# Substitutions in a minibinder for a Salegentibacter MORN repeat variant

The target is a MORN repeat variant from Salegentibacter.

Target sequence: MKPRHFFISLLLLFLFNNPIYAQVIREKNKYGEEIYFVEGNVLKQKNKHGDALFYRDNNKIKLKDKYGESLYYLDGSTVKLKNKYGNRLYEFDGYHIRYRDKYGPKIWVLDGKVLKRKDKYGEPVYYFEGIPDRWVLVALLDLT

Starting minibinder: MASLEEYVRALLSGRSPIAAEELREAAESQPARELATVRLSDGTEVYIYASPSKKIKFYAADGSMITLRAEELRQ

Predicted starting complex, target first:
Amino acid sequence: MKPRHFFISLLLLFLFNNPIYAQVIREKNKYGEEIYFVEGNVLKQKNKHGDALFYRDNNKIKLKDKYGESLYYLDGSTVKLKNKYGNRLYEFDGYHIRYRDKYGPKIWVLDGKVLKRKDKYGEPVYYFEGIPDRWVLVALLDLT
Amino acid sequence: MASLEEYVRALLSGRSPIAAEELREAAESQPARELATVRLSDGTEVYIYASPSKKIKFYAADGSMITLRAEELRQ
Repeated sequence: MKPRHFFISLLLLFLFNNPIYAQVIREKNKYGEEIYFVEGNVLKQKNKHGDALFYRDNNKIKLKDKYGESLYYLDGSTVKLKNKYGNRLYEFDGYHIRYRDKYGPKIWVLDGKVLKRKDKYGEPVYYFEGIPDRWVLVALLDLT
Repeated sequence: MASLEEYVRALLSGRSPIAAEELREAAESQPARELATVRLSDGTEVYIYASPSKKIKFYAADGSMITLRAEELRQ
């Protein structure tokens, strides 16, 4: 294999394997209006030009940007208020989100690309073009 | 009250044991925390919570939820 063709093939591979993270979020189902947009660590109103609503800073979910107030803390599967010492608010239990802990009432379930109320038979709330990260689900819980 | 929506409507009209002004004050001036648990007429529990984003959230055990901003609680 000639060195020049090899480098070109590797460059294309790296380009395909390192996409800029972006995700459209729609109301209810795949035909719904685009209502939020995730780009990197930012959840935005409507689309990529929209106002920043939340910023993910490692395990913290902040208001708007990296200088914003810390609102939630992701401690493993547990969502806490403000920081790691805060009261627990939600618990991720597989594809379910429960209030407080793993014995709490089911709030949402992620069923494929659709976030639904309570369980898989519930009313659809959001549709994701992609697989949503947990911090996005917490931010959406704040907005909903 | 038969539903979360009916409960919140009653609260906003002044027909709730918990005064809307108390919830507004909790949303604006107090740390984010759980405020109360109430029961709908069908036995469904509703959890009332002040969020760190200056909102009051209502979670019913049937999976329904409502969010009110502090301004929506002004009477």

All structures and outcomes here are computed, and none has been confirmed by experiment.

1. What happens when the starting binder receives E34V in its first strand and K55Y in its third? Predicted affinity decreases sharply. Originally, Glu34 hydrogen bonds to target Tyr99 and forms a salt bridge with target Arg100, while Lys55 engages both the backbone and the carboxylate of target Asp142. Neither replacement is charged, so both ion pairs are ruled out. The variant has no reliable modelled position, and the starting design remains the running best.

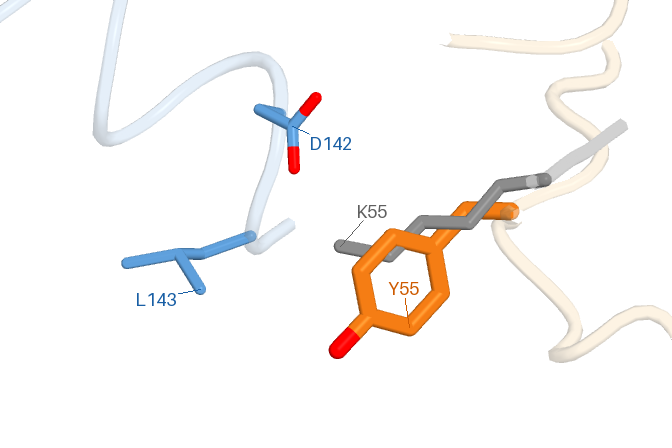
K55Y beside target Asp142 and Leu143, with the old side chain gray, the new one orange and target residues blue. In every panel, a dashed line is a polar contact in that particular model; a bond that most other predictions lack is treated as absent in the text.

2. How does the binder fare with S51D in a loop and K55L in the third strand? It is a much poorer predicted binder, and its placement is uncertain. Binder Ser51 only grazes target Tyr72 and Asp142. An aspartate there could repel Asp142 just as leucine removes the neighboring positive charge, though the two effects cannot be separated.

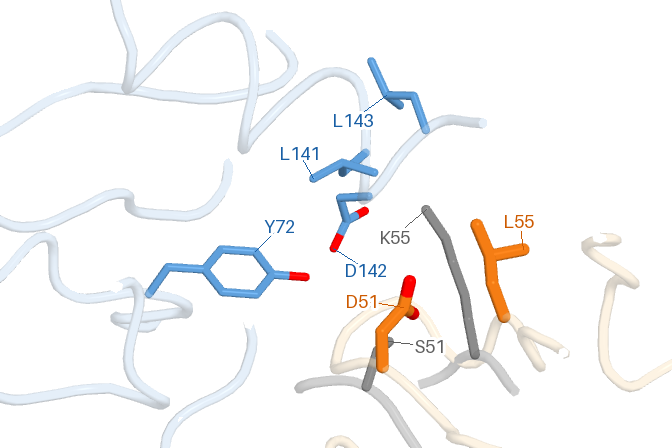
K55L and S51D with target Tyr72, Leu141, Asp142 and Leu143.

3. What follows from the loop substitutions A32S and D62P, together with M65Y in the fourth strand? The set is predicted to weaken binding. In the running best, Ala32 rests on target Leu81, Asp62 lies at the edge of target Lys118, and Met65 nestles against target Trp108, Leu141 and Thr144. Added polarity, a constrained loop or a bulky ring could each be responsible, but the complex is too uncertain to tell.

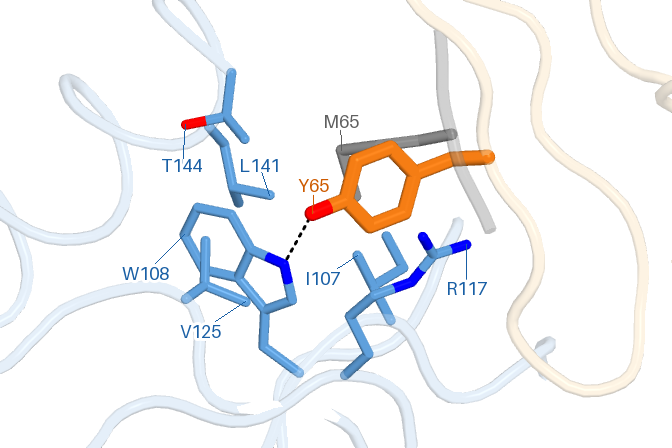
M65Y among target Ile107, Trp108, Leu141 and Thr144.

4. What does E34Y do on its own? It is predicted to impair binding. Tyrosine can hydrogen bond, but it cannot replace the binder glutamate's salt bridge to target Arg100. No dependable bound structure emerges, so the value of that negative charge is an inference.

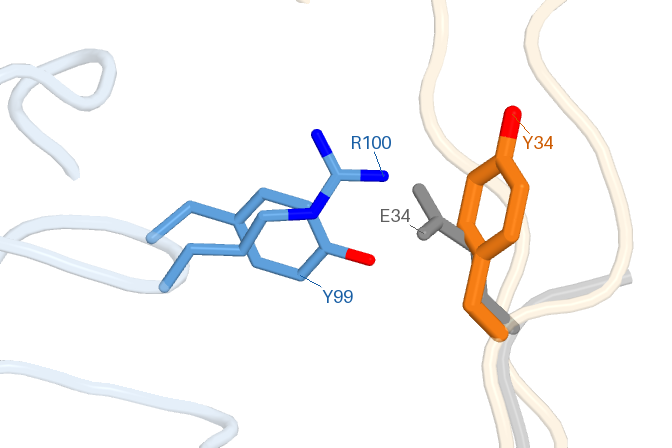
E34Y, laid onto the earlier design's pose, with target Tyr99 and Arg100.

5. How do P52K in a loop and K55R and K57M in the third strand act together? Predicted affinity falls steeply, and the binder's position becomes unclear. Its Pro52 had fitted against target Leu71, Tyr72 and Leu81, a nonpolar surface that seems ill suited to lysine. Arginine retains the charge at 55, but methionine cannot reproduce Lys57's hydrogen bonds to the backbone of target Leu141 and Thr144. No single substitution can be blamed.

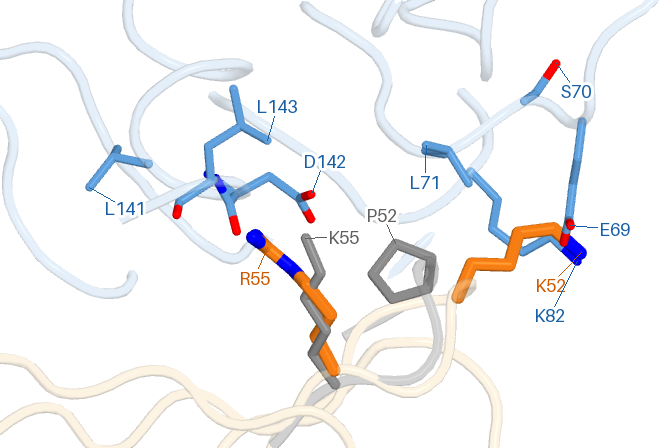
P52K and K55R, laid onto the earlier design's pose, near target Leu71, Lys82 and Asp142.

6. What comes of combining P52R, K55P and M65L? The design is a far poorer predicted binder, with no trustworthy placement. Arginine brings charge to the nonpolar site of binder Pro52. Proline at 55 cannot pair with target Asp142 and may distort the strand, while leucine has less reach than Met65 toward target Trp108. Any of these could contribute.

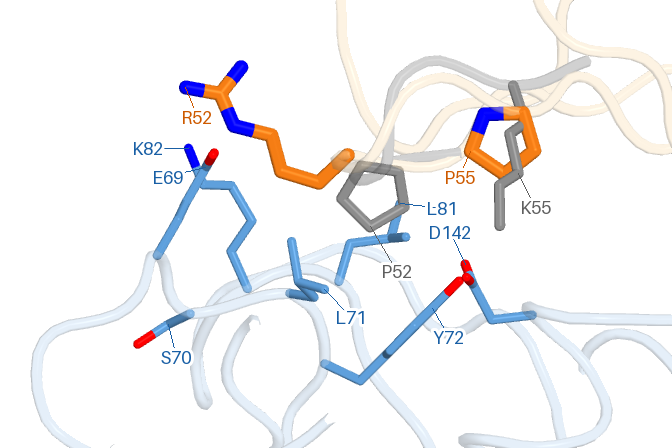
P52R and K55P, laid onto the earlier design's pose, near target Leu71, Tyr72, Leu81 and Asp142.

7. What is the effect of E34Q with K55E? The pair is predicted to weaken binding greatly. Glutamine keeps the shape of binder Glu34 but drops the charge that complements target Arg100, and Glu55 would set one acid against another at target Asp142. Electrostatics is a plausible cause, although the modelled complex is too doubtful to confirm it.

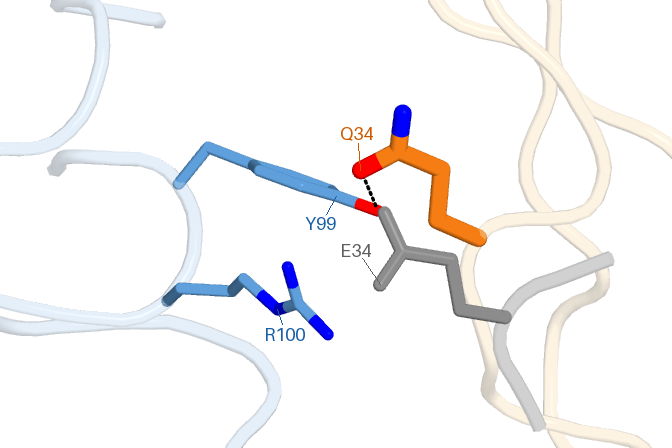
E34Q with target Tyr99 and Arg100.

8. What does K55R do alone? Predicted affinity is essentially unchanged. Binder Arg55 only brushes target Asp142 and Leu143, without lysine's hydrogen bond or salt bridge. Binder Tyr47 also leaves target Pro105 and Pro52 leaves target Leu81, while Thr67 settles against target Thr144. The salt bridge thus seems dispensable, at least when a positive charge stays nearby. The starting design is still the running best.

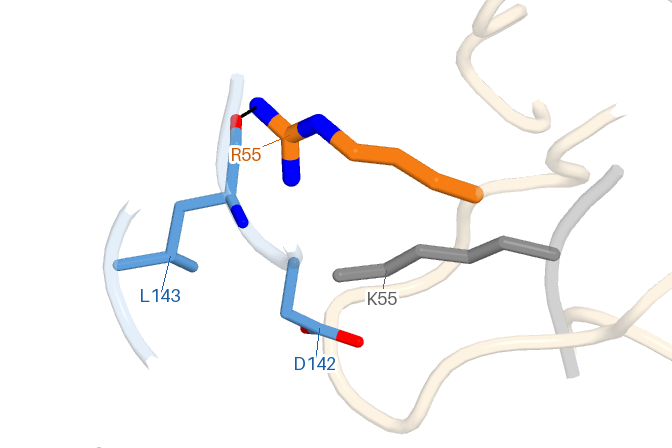
K55R with target Asp142 and Leu143.

9. How does Y49R, in the second strand, affect the design? It is predicted to improve binding. Binder Tyr49 simply lay against target Leu89. Arginine keeps that contact, extends to target Tyr99, and hydrogen bonds to target Tyr90 and the Leu89 backbone. Binder Glu34 also closes on target Tyr99, and Pro52 on Leu89. A long side chain with a broad polar tip appears to suit this mixed surface, and Y49R enters the running best.

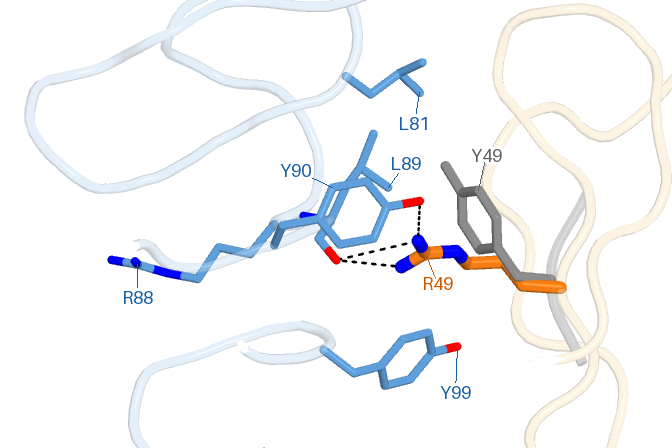
Y49R with target Leu81, Leu89, Tyr90 and Tyr99.

10. What happens with P52A? Predicted affinity decreases. Binder Pro52 touched target Leu71, Tyr72, Leu81 and Leu89, and alanine holds on to Leu71 alone among them. The binder shifts, forming new hydrogen bonds from residues 52 and 53 to target Asp142 and from Arg49 to target Tyr72, but losing contacts at Ala32, Glu34 and Tyr47. The polar gains apparently do not make up for the lost packing, so proline stays.

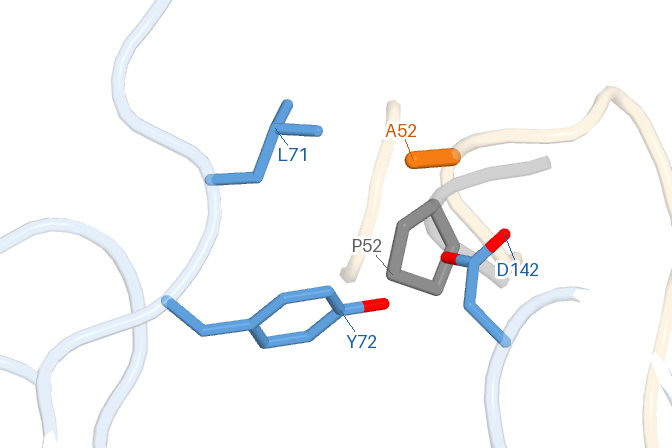
P52A with target Leu71, Tyr72 and Asp142, the old binder laid onto the new pose.

11. What do Y47W in the second strand and A61S in a loop do together? They make a better predicted binder. Trp47 lies against target Tyr99 as Tyr47 did, though without the contact to target Pro105, and position 61 stays peripheral. Target Lys118 gains a salt bridge from binder Asp62 and a hydrogen bond from Ser64. Meanwhile, binder Glu34 leaves target Tyr99, and Arg49 loses its bond to the target Leu89 backbone and nears the like-charged target Arg100. The Lys118 contacts may explain the gain, but neither substitution can be credited alone. Both join the running best.

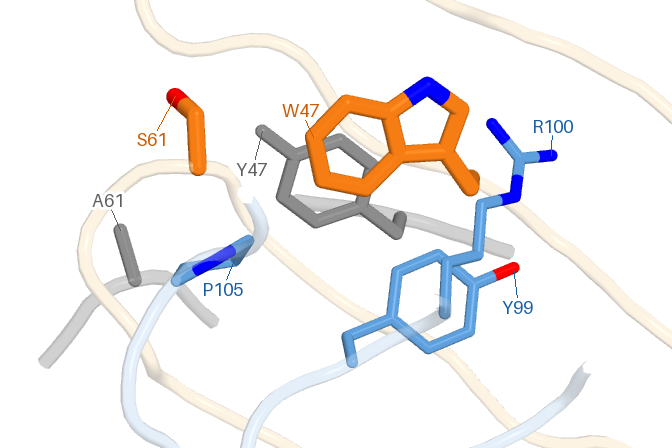
Y47W and A61S with target Tyr99, Arg100 and Pro105.

12. How does the binder respond to M65Q? Its predicted affinity drops sharply. Met65 sits among target Ile107, Trp108 and Leu141, whereas glutamine retains only Trp108. The binder's bonds to target Lys118 also vanish, although Glu34 and Arg49 recover earlier hydrogen bonds. The two side chains are similar in length, which suggests that a polar amide is unwelcome in this hydrophobic patch.

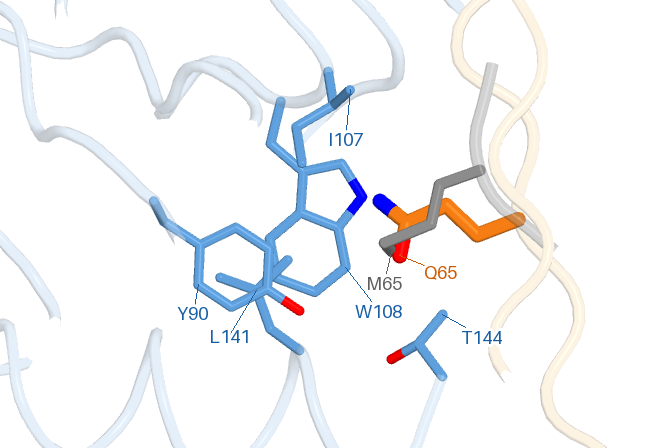
M65Q with target Ile107, Trp108, Leu141 and Thr144.

13. What results from P52K with the third-strand substitutions K55E and A60S? The combination is predicted to impair binding severely, and no convincing complex forms in the model. Lysine replaces the proline that fits target Leu71, Tyr72 and Leu81, and glutamate reverses the charge facing target Asp142. Binder Ala60 only skims target Pro105, so the other two seem likelier causes, though none is isolated.

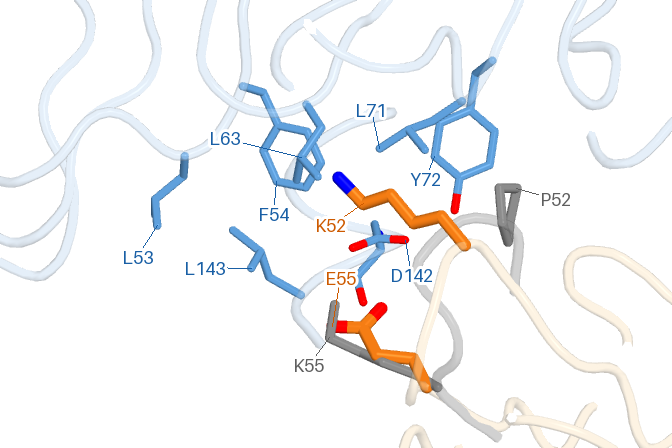
P52K and K55E, laid onto the earlier design's pose, near target Leu71, Tyr72 and Asp142.

14. What does P52S do? It yields a much poorer predicted binder. Serine keeps contact with target Leu71 and hydrogen bonds to target Asp142, but gives up target Tyr72 and Leu81. Binder Ala32 loses Leu81 too, and Lys55 trades its Asp142 salt bridge for a bond to the target Leu143 backbone. As with alanine, a new hydrogen bond seems no replacement for proline's nonpolar ring and rigidity.

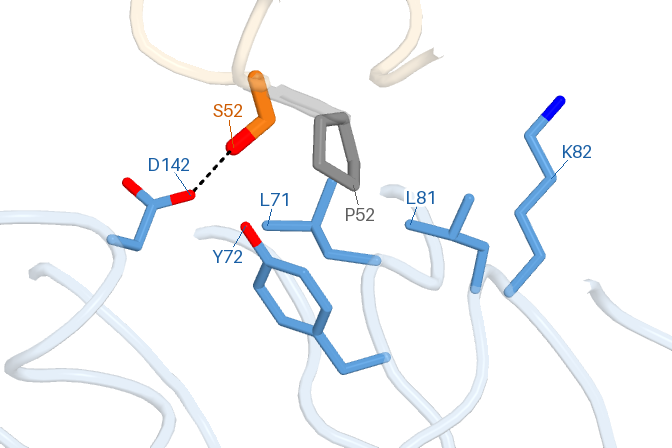
P52S with target Leu71, Tyr72, Leu81 and Asp142.

15. What is the effect of R49K? It is predicted to weaken binding greatly. Lysine, like arginine, lies against target Tyr99, and the close approach to target Arg100 disappears, so the local contacts do not explain the loss. Elsewhere, binder Trp47 leaves Tyr99 and the bonds to target Lys118 break, while Glu34 regains its Tyr99 hydrogen bond. Positive charge alone is evidently insufficient, and arginine's shape may help seat the binder.

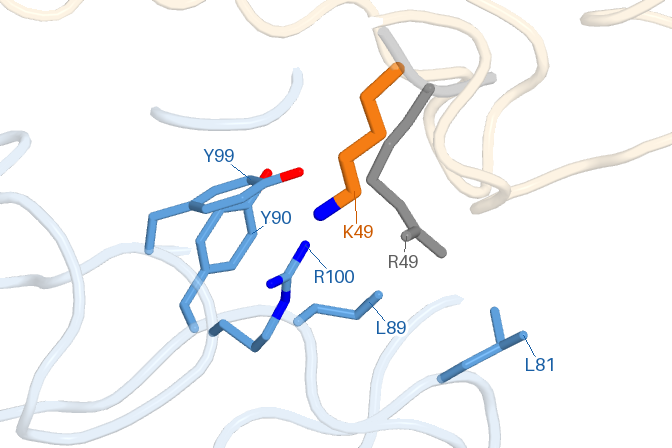
R49K with target Leu89, Tyr90, Tyr99 and Arg100.

16. How do W47F, D62Y and G63A perform as a set? Predicted affinity decreases greatly, leaving the binder's placement in doubt. Phenylalanine offers target Tyr99 a smaller ring, and tyrosine cannot keep Asp62's salt bridge to target Lys118. Binder Gly63, in the fourth strand, lies just off target Pro105, Lys106, Ile107 and Lys118, where even a methyl group might crowd. Their separate effects are unknown.

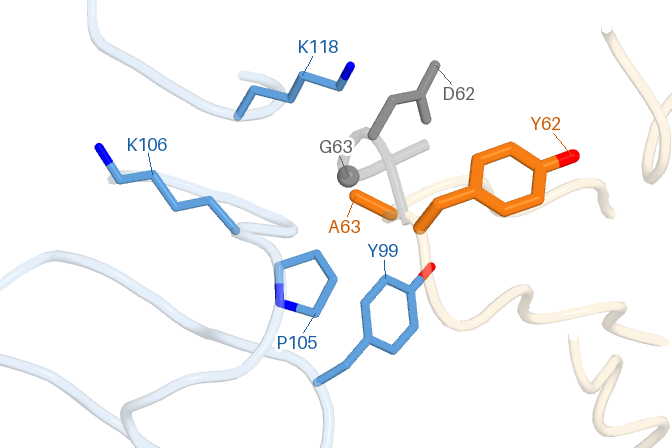
G63A and D62Y with target Tyr99, Pro105, Lys106 and Lys118.

17. What does S64D, in the fourth strand, do by itself? Predicted binding stays about level. Binder Ser64 hydrogen bonds to target Lys118, and aspartate replaces this with a salt bridge and closer packing. Binder Asp62 already pairs with that lysine, so another acid may add little. The running best keeps serine.

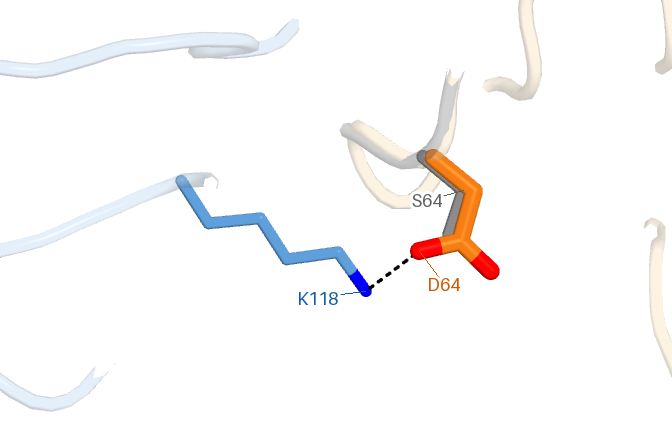
S64D with target Lys118.

18. What happens when S64D is combined with the loop substitutions P31E and A32P? The design is predicted to strengthen binding. Binder Pro32 keeps alanine's contact with target Leu81 and also reaches target Lys82. Glu31 makes no lasting contact, where Pro31 had grazed Lys82. Asp64 again pairs with target Lys118, which now also bonds to the binder's Asp62 backbone, and Lys55 draws closer to target Asp142. Since S64D alone made little difference, the loop changes probably contribute, but their shares are unresolved. All three enter the running best.

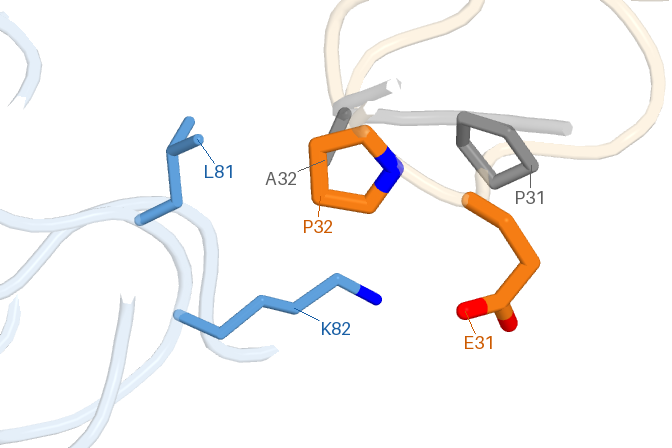
A32P and P31E with target Leu81 and Lys82.

19. What follows from S51A in a loop and Y59W in the third strand? The result is a far poorer predicted binder whose position cannot be trusted. Binder Ser51 is only marginally in touch with target Tyr72, but Tyr59 hydrogen bonds to target Tyr90 and fits against both Tyr90 and Tyr99. Tryptophan lacks that hydroxyl and needs more room, making it the likelier cause, although it is not tested alone.

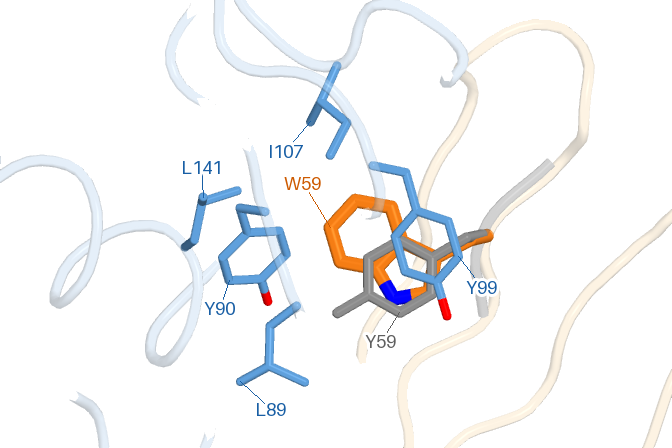
Y59W with target Leu89, Tyr90, Tyr99, Ile107 and Leu141.

The best design overall is design 18, which carries P31E, A32P, Y47W, Y49R, A61S and S64D. It is a far better predicted binder than the start, and its interface is modelled with confidence.

Its sequence is: MASLEEYVRALLSGRSPIAAEELREAAESQEPRELATVRLSDGTEVWIRASPSKKIKFYASDGDMITLRAEELRQ

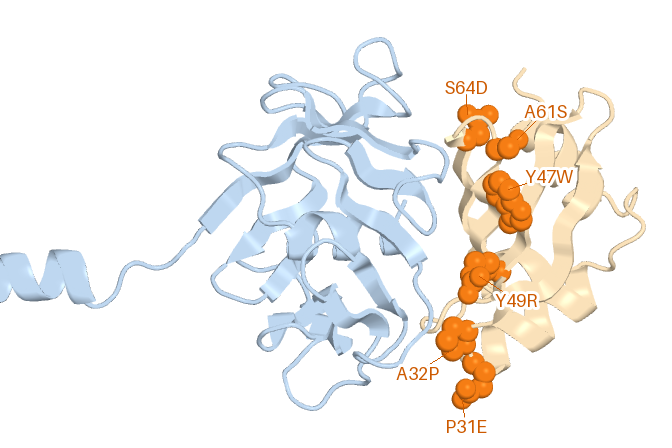
The whole final complex, with the target pale blue, the binder pale orange and the side chains that differ from the start as orange spheres.

Against this target, the predictions favor well-fitted nonpolar contacts. Binder Pro52 covers target Leu71, Tyr72 and Leu81, and Met65 meets target Trp108 and Leu141. Arginine at 49, lying along target Leu89 and Tyr99, is preferred to tyrosine or lysine. The best design also places Trp47 against target Tyr99 and Pro105, Tyr59 against target Tyr90 and Tyr99, and Pro32 against target Leu81 and Lys82, though these three positions were varied only in combinations.

For the polar contacts, the predictions favor glutamate at binder position 34 opposite target Arg100, and lysine or arginine at 55 near target Asp142. Asp62 and Asp64 pair with target Lys118, although the acid at 64 brings no clear gain alone. Binder Ser53 hydrogen bonds to target Asp142, and Lys57 and Thr67 bond to the target backbone around Leu141 and Thr144, but their individual worth is untested.

The predictions argue against alanine or serine at binder position 52, glutamine at 65, lysine at 49 and tyrosine at 34. With weaker evidence, from combined substitutions only, they also disfavor a long basic side chain at 52, loss of the positive charge at 55 and tryptophan at 59.